# Shaping a nanobody against ribosomal RNA large subunit methyltransferase H

A surface that mixes hydrophobic side chains, charged groups and exposed backbone poses a chemical problem: a binder must cover the greasy parts while compensating the polar groups for the water they lose. The site studied here, formed mainly by helices and loops of ribosomal RNA large subunit methyltransferase H from Burkholderia ambifaria, was such a surface.

Target sequence: MKLFILAVGHKMPGWIASGFDEYTKRMPPELRIELREIKPELRSGGRSADSVMAAERQKIEAALPKGARIVALDERGRDWTTMQLAQALPGWQQDGRDVAFVIGGADGLDPELKARADVLLRISSMTLPHGMVRVLLAEQLYRAWSITQNHPYHRA

Starting nanobody (VHH): EVQLLESGGGEVQPGGSLRLSCAASGFTVSNQFLSWYRQAPGKQREWVSTIMRFDVALYAESVKGRFTISRDNAKNTLYLQMSSLRAEDTAVYYCAKLDLGAGGSLGNLRVYWGQGTLVTVKP

A model of the two together, with the target as the first chain:
């Protein structure tokens, strides 16, 4: 099983990339995380949010691993604690499907993509910068793994 | 109980410097997601900077290269070193702890806030 993070947004500040890599580099080989950045759609020319989200969906779908479990991040998704994420990991590993976490652009994810998702995972609607979401997700995946291993990291 | 107490705010001329401090109690700063936010009059609270485990530091574009977040584990204190201050940096600055431990969640993120400290950069 591989973990994928499909995130709308590219050319992120170097500090975002460094923060992301700090956590993903610590993941075990059996839970390696691969980032796939999706170029955001421009809203030039008066394009609607719906049009932008639909175009981004097409790019996301093209980047999805075949047969992957889709975990879409959405403000109205299920509210999982880190413990609940940790409890899901062994079942996902045993199932053997790749797992793709999908992070939308500024307008969010297209409803058709959310309807396909195996899980809608809630993220806070706080004033977090968009690029920070991938860094927090990487940290949460590392913490969830550390829980499954009783690794000291999670206890801090 | 988690408590955060900011200090170091005040009046400063454009181009000046200030160091904000956030004394923490009820937890240790060494392994925490700690942030600075600011709120200018009539505006929404905006993110300024975050320090993460392994001292990974993230910055809002508006403050990058001018502000530095750090922590002193021995003093249990978070800092924001501000330099090259501009009028648009005038705000109440808040220290925050993001609760991302095993009982935390990205979907229902608990944030502990300090009381804030006022920074005024004269025009």
């Amino acid at each position: 099983m591989k973990l994928f993070i499909l995130a709308v947004g590219h050319k992120m500040p170097g500090w975002i990339a460094s923060g992301f890599d700090e956590y993903t580099k610590r993941m075990p080989p059996e839970l390696r995380i691969e980032l796939r950045e999706i170029k955001p759609e421009l809203r030039s020319g008066g394009r609607s949010a719906d049009s932008v989200m639909a175009a981004e969906r097409q790019k996301i779908e093209a980047a999805l691993p075949k047969g992957a479990r889709i975990v879409a991040l959405d403000e109205r998704g299920r509210d999982w604690t880190t413990m609940q994420l940790a409890q899901a990991l062994p079942g996902w590993q045993q199932d053997g499907r790749d797992v793709a976490f999908v992070i939308g652009g500024a307008d969010g994810l297209d409803p058709e993509l959310k309807a396909r998702a195996d899980v809608l995972l809630r993220i806070s609607s706080m004033t977090l910068p968009h690029g920070m979401v991938r860094v927090l997700l990487a940290e949460q995946l590392y913490r969830a793994w550390s829980i499954t291993q009783n690794h000291p990291y999670h206890r801090a | 109980e988690v408590q955060l107490l900011e200090s170091g705010g005040g009046e400063v001329q454009p181009g000046g410097s200030l160091r904000l401090s956030c004394a923490a109690s009820g937890f240790t700063v060494s392994n925490q997601f700690l942030s600075w936010y600011r709120q200018a009059p009539g505006k929404q609270r905006e993110w300024v900077s975050t320090i993460m485990r392994f001292d990974v530091a993230l910055y809002a574009e508006s403050v990058k290269g001018r502000f530095t977040i750090s922590r002193d584990n021995a003093k249990n204190t978070l800092y924001l070193q501000m330099s090259s201050l501009r009028a648009e940096d005038t705000a109440v600055y808040y220290c925050a702890k993001l609760d991302l431990g095993a009982g935390g969640s990205l979907g229902n993120l608990r944030v502990y806030w300090g009381q804030g400290t006022l920074v005024t950069v004269k025009p």

All structures, and all gains, losses and ties, were computational estimates rather than measurements. Residues were numbered sequentially along each chain, not by an antibody scheme. Each trial modified the running best, initially the starting nanobody.

## 1. R53I

With R53I, the binder was predicted to underperform the running best. In CDR2, Arg53 lay against target Tyr153 and hydrogen-bonded through its backbone to target Tyr23. Isoleucine kept both interactions, but binder Trp47 and Leu58 lost contact with target Met132. The shorter, β-branched side chain may have changed how the surrounding surface settled.

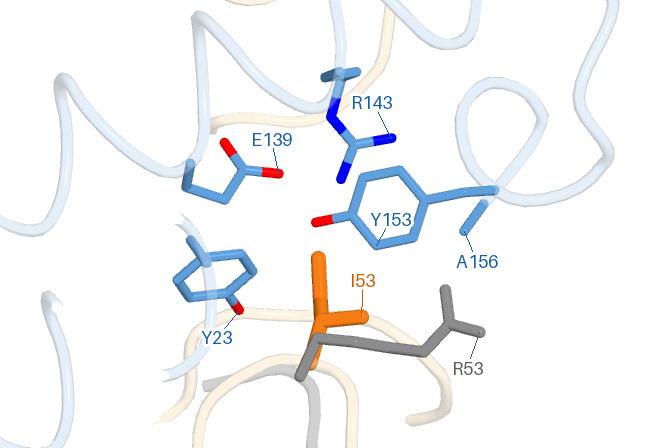
R53I near target Tyr23, Glu139 and Tyr153, with the old side chain gray, the new one orange and target residues blue. Only one of the repeated predictions is pictured each time, with dashes for its possible hydrogen bonds; the discussion ignores those that don't recur across predictions.

## 2. G107L

For the G107L variant, the computed verdict was an impaired binder. Gly107, in CDR3, made backbone hydrogen bonds to target Arg122. Leucine exchanged these for packing against target Asp79, Arg122 and Ile123, and hydrogen bonds earlier in CDR3 rearranged. A bulky side chain probably hindered the loop's close approach to the target strand.

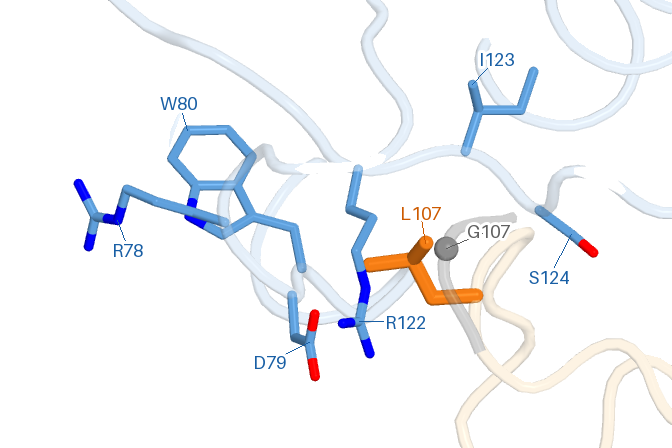
G107L beside target Asp79, Arg122 and Ile123.

## 3. R53V and L106I

When R53V and L106I were combined, predicted binding suffered. Val53 preserved the contacts with target Tyr23 and Tyr153. In CDR3, Ile106 retained the backbone bond to target Ser124 and the packing against Ile123 and Leu136, but no longer reached target Gln140 as leucine had. Branching close to the backbone may have fitted poorly at either position, although the effects could not be separated.

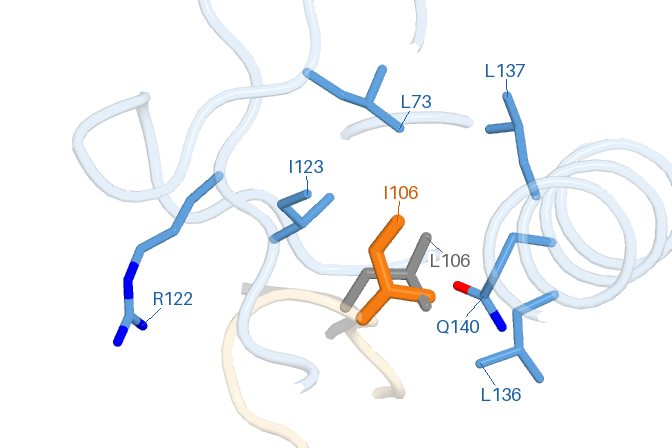
L106I among target Ile123, Leu136, Leu137 and Gln140.

## 4. F54L and V111L

With F54L and V111L, the binder was predicted to outperform the running best. In CDR2, Leu54 kept phenylalanine's contacts with target Tyr23, Arg26 and Tyr153 while giving up Glu22. In CDR3, Leu111 rested on target Met126, as valine had.

Elsewhere, binder Arg53 gained a salt bridge to target Glu139, binder Leu98 reached target Leu136, and the CDR3 backbone traded several hydrogen bonds. The leucines may have let their neighbors seat better, but this trial could credit neither alone. Both changes were carried forward.

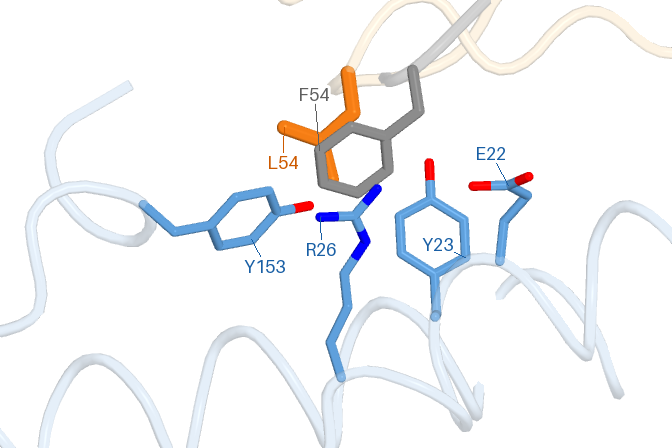
F54L with target Glu22, Tyr23, Arg26 and Tyr153.

## 5. F33I

The computed verdict on F33I was an improved binder. Phe33, in CDR1, had pressed against target Leu136 and Glu139, whereas isoleucine only grazed Leu136. Binder Glu61 gained contact with target Pro13, and binder Met52 lost target Val135. These contacts did not readily explain the gain, though removing a large ring beside a carboxylate may have relieved crowding. The change joined the running best.

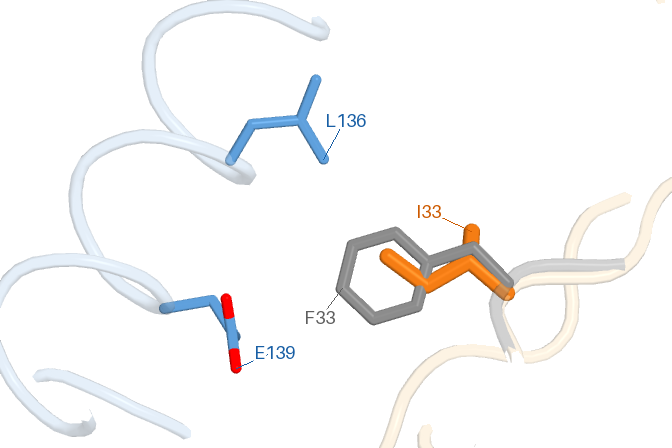
F33I next to target Leu136 and Glu139.

## 6. M52F and G103S

As for M52F with G103S, modelled binding weakened. In CDR2, Met52 touched target Tyr23 and Leu136, and phenylalanine added Met132 and Val135. In CDR3, Ser103 kept glycine's backbone-to-backbone bond with target Thr82 and also met Thr81.

However, binder Leu54 lost target Tyr23, and binder Leu106 lost target Leu136. New packing apparently came at the expense of existing packing, and either change could have been responsible.

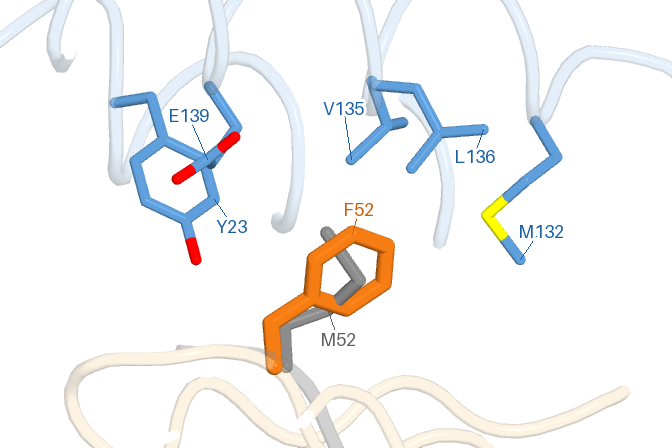
M52F among target Tyr23, Met132, Val135 and Leu136.

## 7. G103Y

With G103Y, the binder was predicted to fall short of the running best. Tyrosine preserved the backbone-to-backbone bond with target Thr82 and leaned on Thr81, just as serine had. Again, binder Leu54 and Leu106 parted from target Tyr23 and Leu136, respectively. The shared pattern suggested that this part of CDR3 preferred glycine, which can adopt backbone angles that strain other residues.

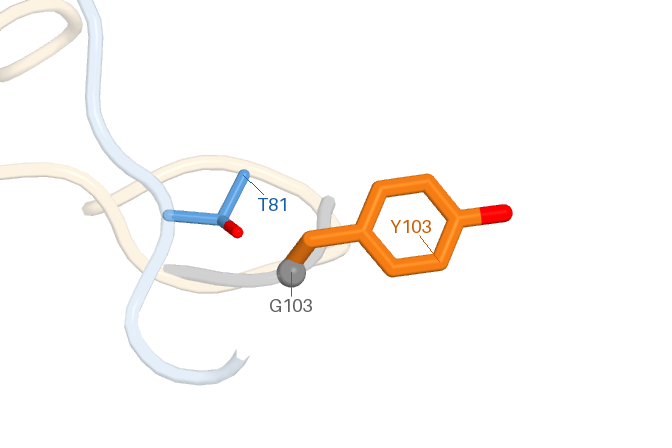
G103Y beside target Thr81.

## 8. A102T and G107E

For A102T with G107E, the computed verdict was a severely impaired binder. CDR3 position 102 only brushed target Thr81, before and after. Glu107 kept a backbone bond to target Arg122, lay against Asp79, Trp80 and Arg122, and hydrogen-bonded to the target backbone at Trp80 and Thr81.

Confining a large, negative side chain beside an aspartate plausibly cost more than those bonds repaid, although the threonine could also have contributed.

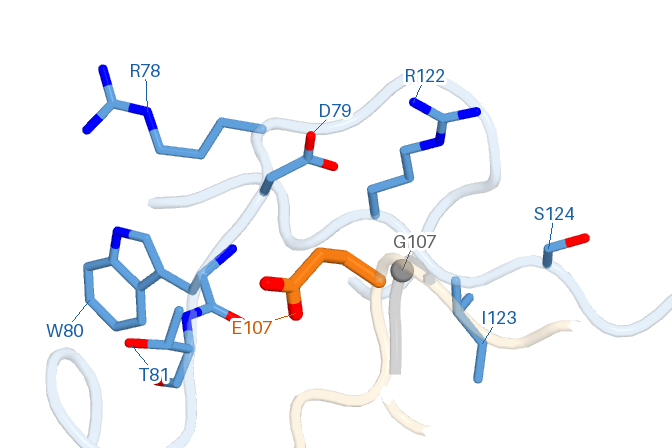
G107E near target Asp79, Trp80, Thr81 and Arg122.

## 9. Y59M and G104K

Under Y59M and G104K, predicted binding was essentially unaffected. At CDR2 position 59, both side chains made only glancing contact with target Trp15. In CDR3, Lys104 maintained glycine's backbone bonding to target Thr82 but brought a positive charge near target Arg143. New hydrogen bonds from binder Arg53 to target Tyr153 may have offset any repulsion. Neither change was kept.

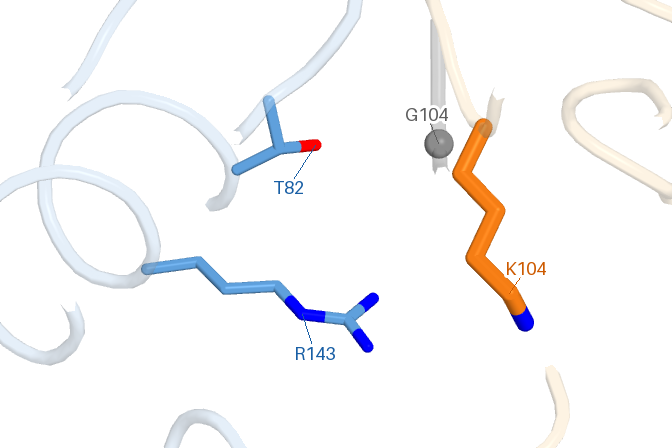
G104K with target Thr82 and Arg143.

## 10. L58F and N108D

With L58F and N108D, the binder was predicted to underperform the running best by a wide margin. Leu58, in CDR2, contacted target Trp15 and Met132; phenylalanine met Trp15 and Gly19 instead. Binder framework residue Trp47 also lost target Pro129 and Met132.

In CDR3, Asn108 had hydrogen-bonded to target Asp79, an interaction that aspartate, normally unable to donate through its side chain, lost. Disrupted hydrophobic packing and repulsion between carboxylates were both plausible causes.

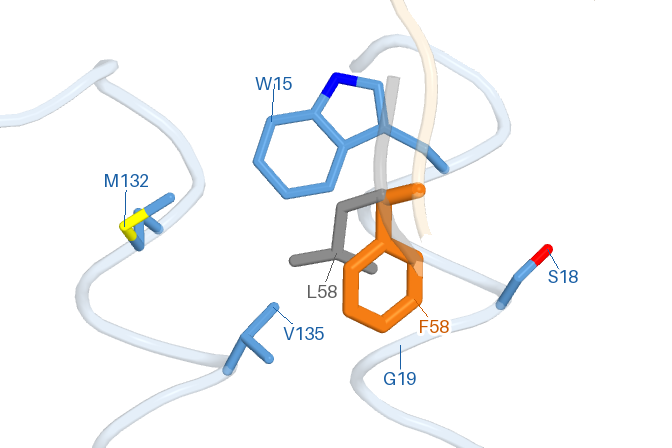
L58F near target Trp15, Gly19 and Met132.

## 11. R53F

The computed verdict on R53F was a slightly improved binder. Arg53 had formed a salt bridge with target Glu139, but also sat near the like charge of target Arg143. Phenylalanine retained the backbone bond to target Tyr23 and lay against Glu139 and Tyr153.

Removing the repulsion may have just outweighed losing the salt bridge, with the flat ring covering this surface better than the β-branched residues tried earlier. The change was carried forward.

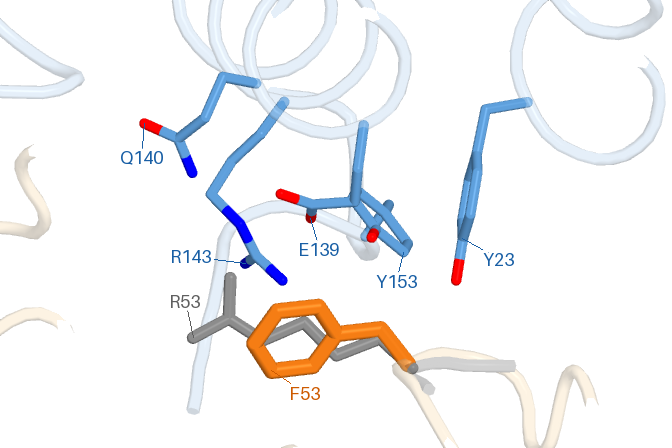
R53F among target Tyr23, Glu139, Arg143 and Tyr153.

## 12. L98I and S105K

When L98I was paired with S105K, predicted binding suffered greatly. In CDR3, Leu98 spanned target Met126, Leu128 and Leu136, whereas isoleucine reached only Leu128. Binder Ser105 hydrogen-bonded to target Asp79 and the backbone of Trp80; lysine substituted a salt bridge to Asp79 and contact with Thr81. The charge pair seemingly could not repay the lost packing and hydrogen bonds, though neither change was tested alone.

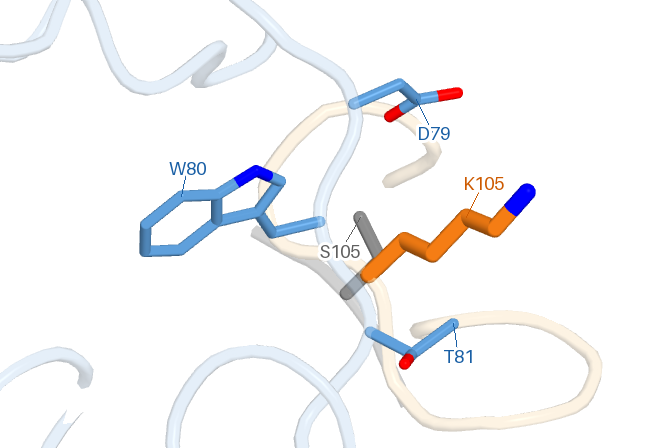
S105K beside target Asp79, Trp80 and Thr81.

## 13. G107S

With G107S, the binder was predicted to perform like the running best. Serine gave up glycine's backbone-to-backbone bond with target Arg122 but added side-chain hydrogen bonds to target Trp80 and Arg122. Meanwhile, binder Ser105 lost its bond to target Asp79. A small polar residue appeared to fit, with gains and losses roughly cancelling. Glycine was retained.

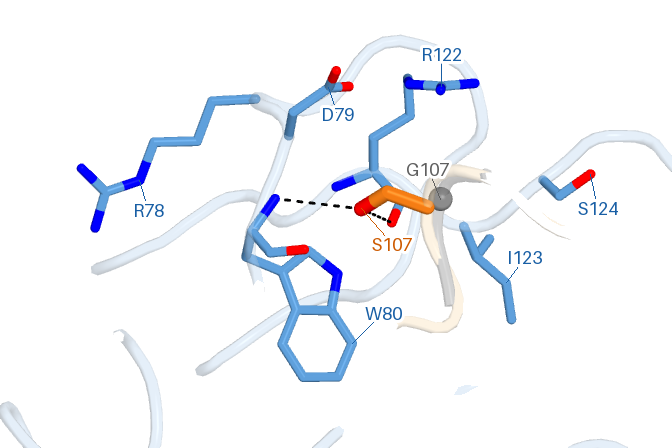
G107S near target Asp79, Trp80 and Arg122.

## 14. N108R

For N108R, the computed verdict was an equivalent binder. In this running best, Asn108 only skimmed target Asp79 and Arg122. Arginine formed a salt bridge with Asp79, but binder Leu98, Leu109 and Leu111 all lost contact with target Met126. The electrostatic gain may have been spent on poorer hydrophobic packing, and the change was not kept.

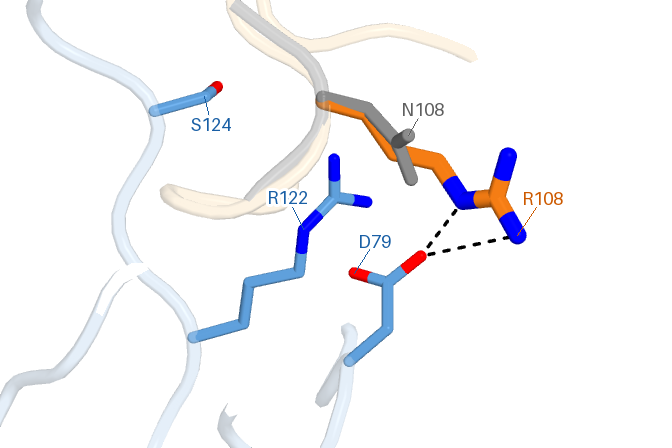
N108R with target Asp79, Arg122 and Ser124.

## 15. Q32E

In the case of Q32E, modelled binding declined. Gln32, in CDR1, had no consistent partner on the target, and glutamate came only marginally into contact with target Arg155. Farther away, binder Trp47 lost target Pro129 and Met132, and binder Leu58 also lost Met132. Those losses may have mattered, but the local contacts did not explain how they arose.

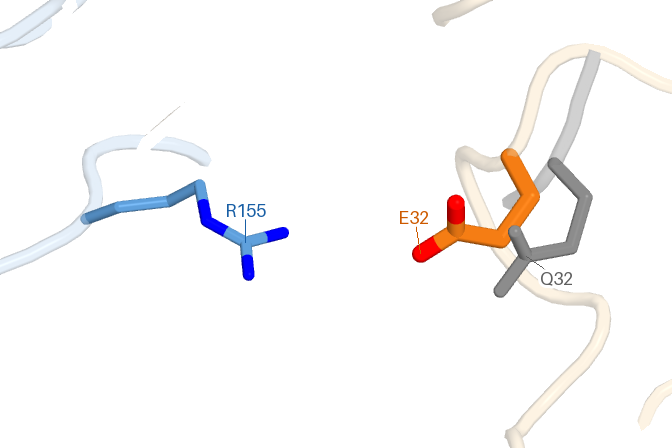
Q32E near target Arg155.

## 16. L54F

With L54F, the binder was predicted to underperform the running best. Leu54 touched target Arg26 and Tyr153, and the restored phenylalanine added Tyr23 and Tyr142. Yet binder Leu98 lost target Leu128 and Leu136, suggesting that accommodating the ring in CDR2 unsettled CDR3. This single change showed that leucine was favored at position 54 in this background, so it stayed.

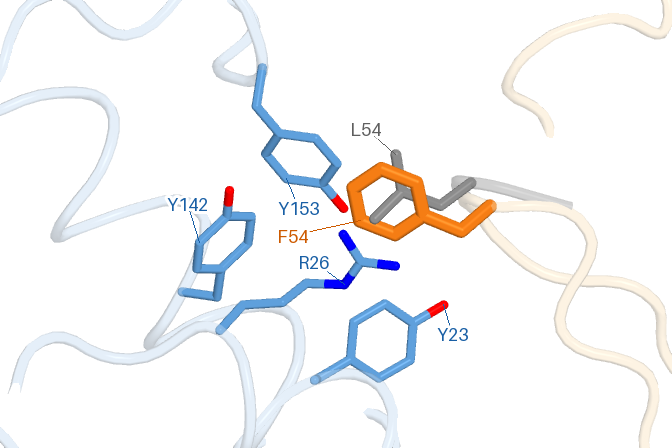
L54F among target Tyr23, Arg26, Tyr142 and Tyr153.

## The overall best and what the target favored

The best design carried F33I, R53F, F54L and V111L. It was predicted to bind far better than the start, and its interface was modelled with confidence.

Final sequence: EVQLLESGGGEVQPGGSLRLSCAASGFTVSNQILSWYRQAPGKQREWVSTIMFLDVALYAESVKGRFTISRDNAKNTLYLQMSSLRAEDTAVYYCAKLDLGAGGSLGNLRLYWGQGTLVTVKP

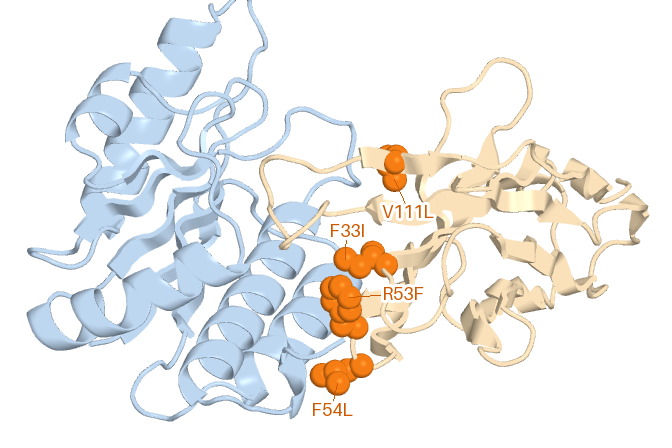
The whole final complex, with the target pale blue, the binder pale orange and side chains that differ from the start as orange spheres.

Against the target's helices, the predictions favored hydrophobic side chains of the appropriate shape. Binder Trp47 and Leu58 covered target Trp15 and Met132, while binder Met52 and Val56 met target Tyr23. On the binder, an aromatic ring was slightly preferred to arginine at position 53, whereas the smaller leucine and isoleucine outranked phenylalanine at positions 54 and 33, respectively.

In CDR3, the predictions favored leucines alongside small hydrogen-bonding residues. Binder Leu98, Leu109 and Leu111 gathered around target Met126, and binder Leu106 reached target Leu136, Leu137 and Gln140. Binder Gly103 and Gly104 paired with the backbone of target Thr82, binder Ser105 bonded to target Asp79 and Trp80, and binder Gly107 paired with target Arg122. Serine was tolerated at position 107.

The predictions disfavored bulk at binder positions 103 and 107, isoleucine at 53 and glutamate at 32. Paired changes also cautioned, less conclusively, against acidic residues near target Asp79 and against replacing binder Leu98 or Leu106 with isoleucine. An added salt bridge or a larger contact patch did not ensure better predicted binding, especially when established packing was lost elsewhere.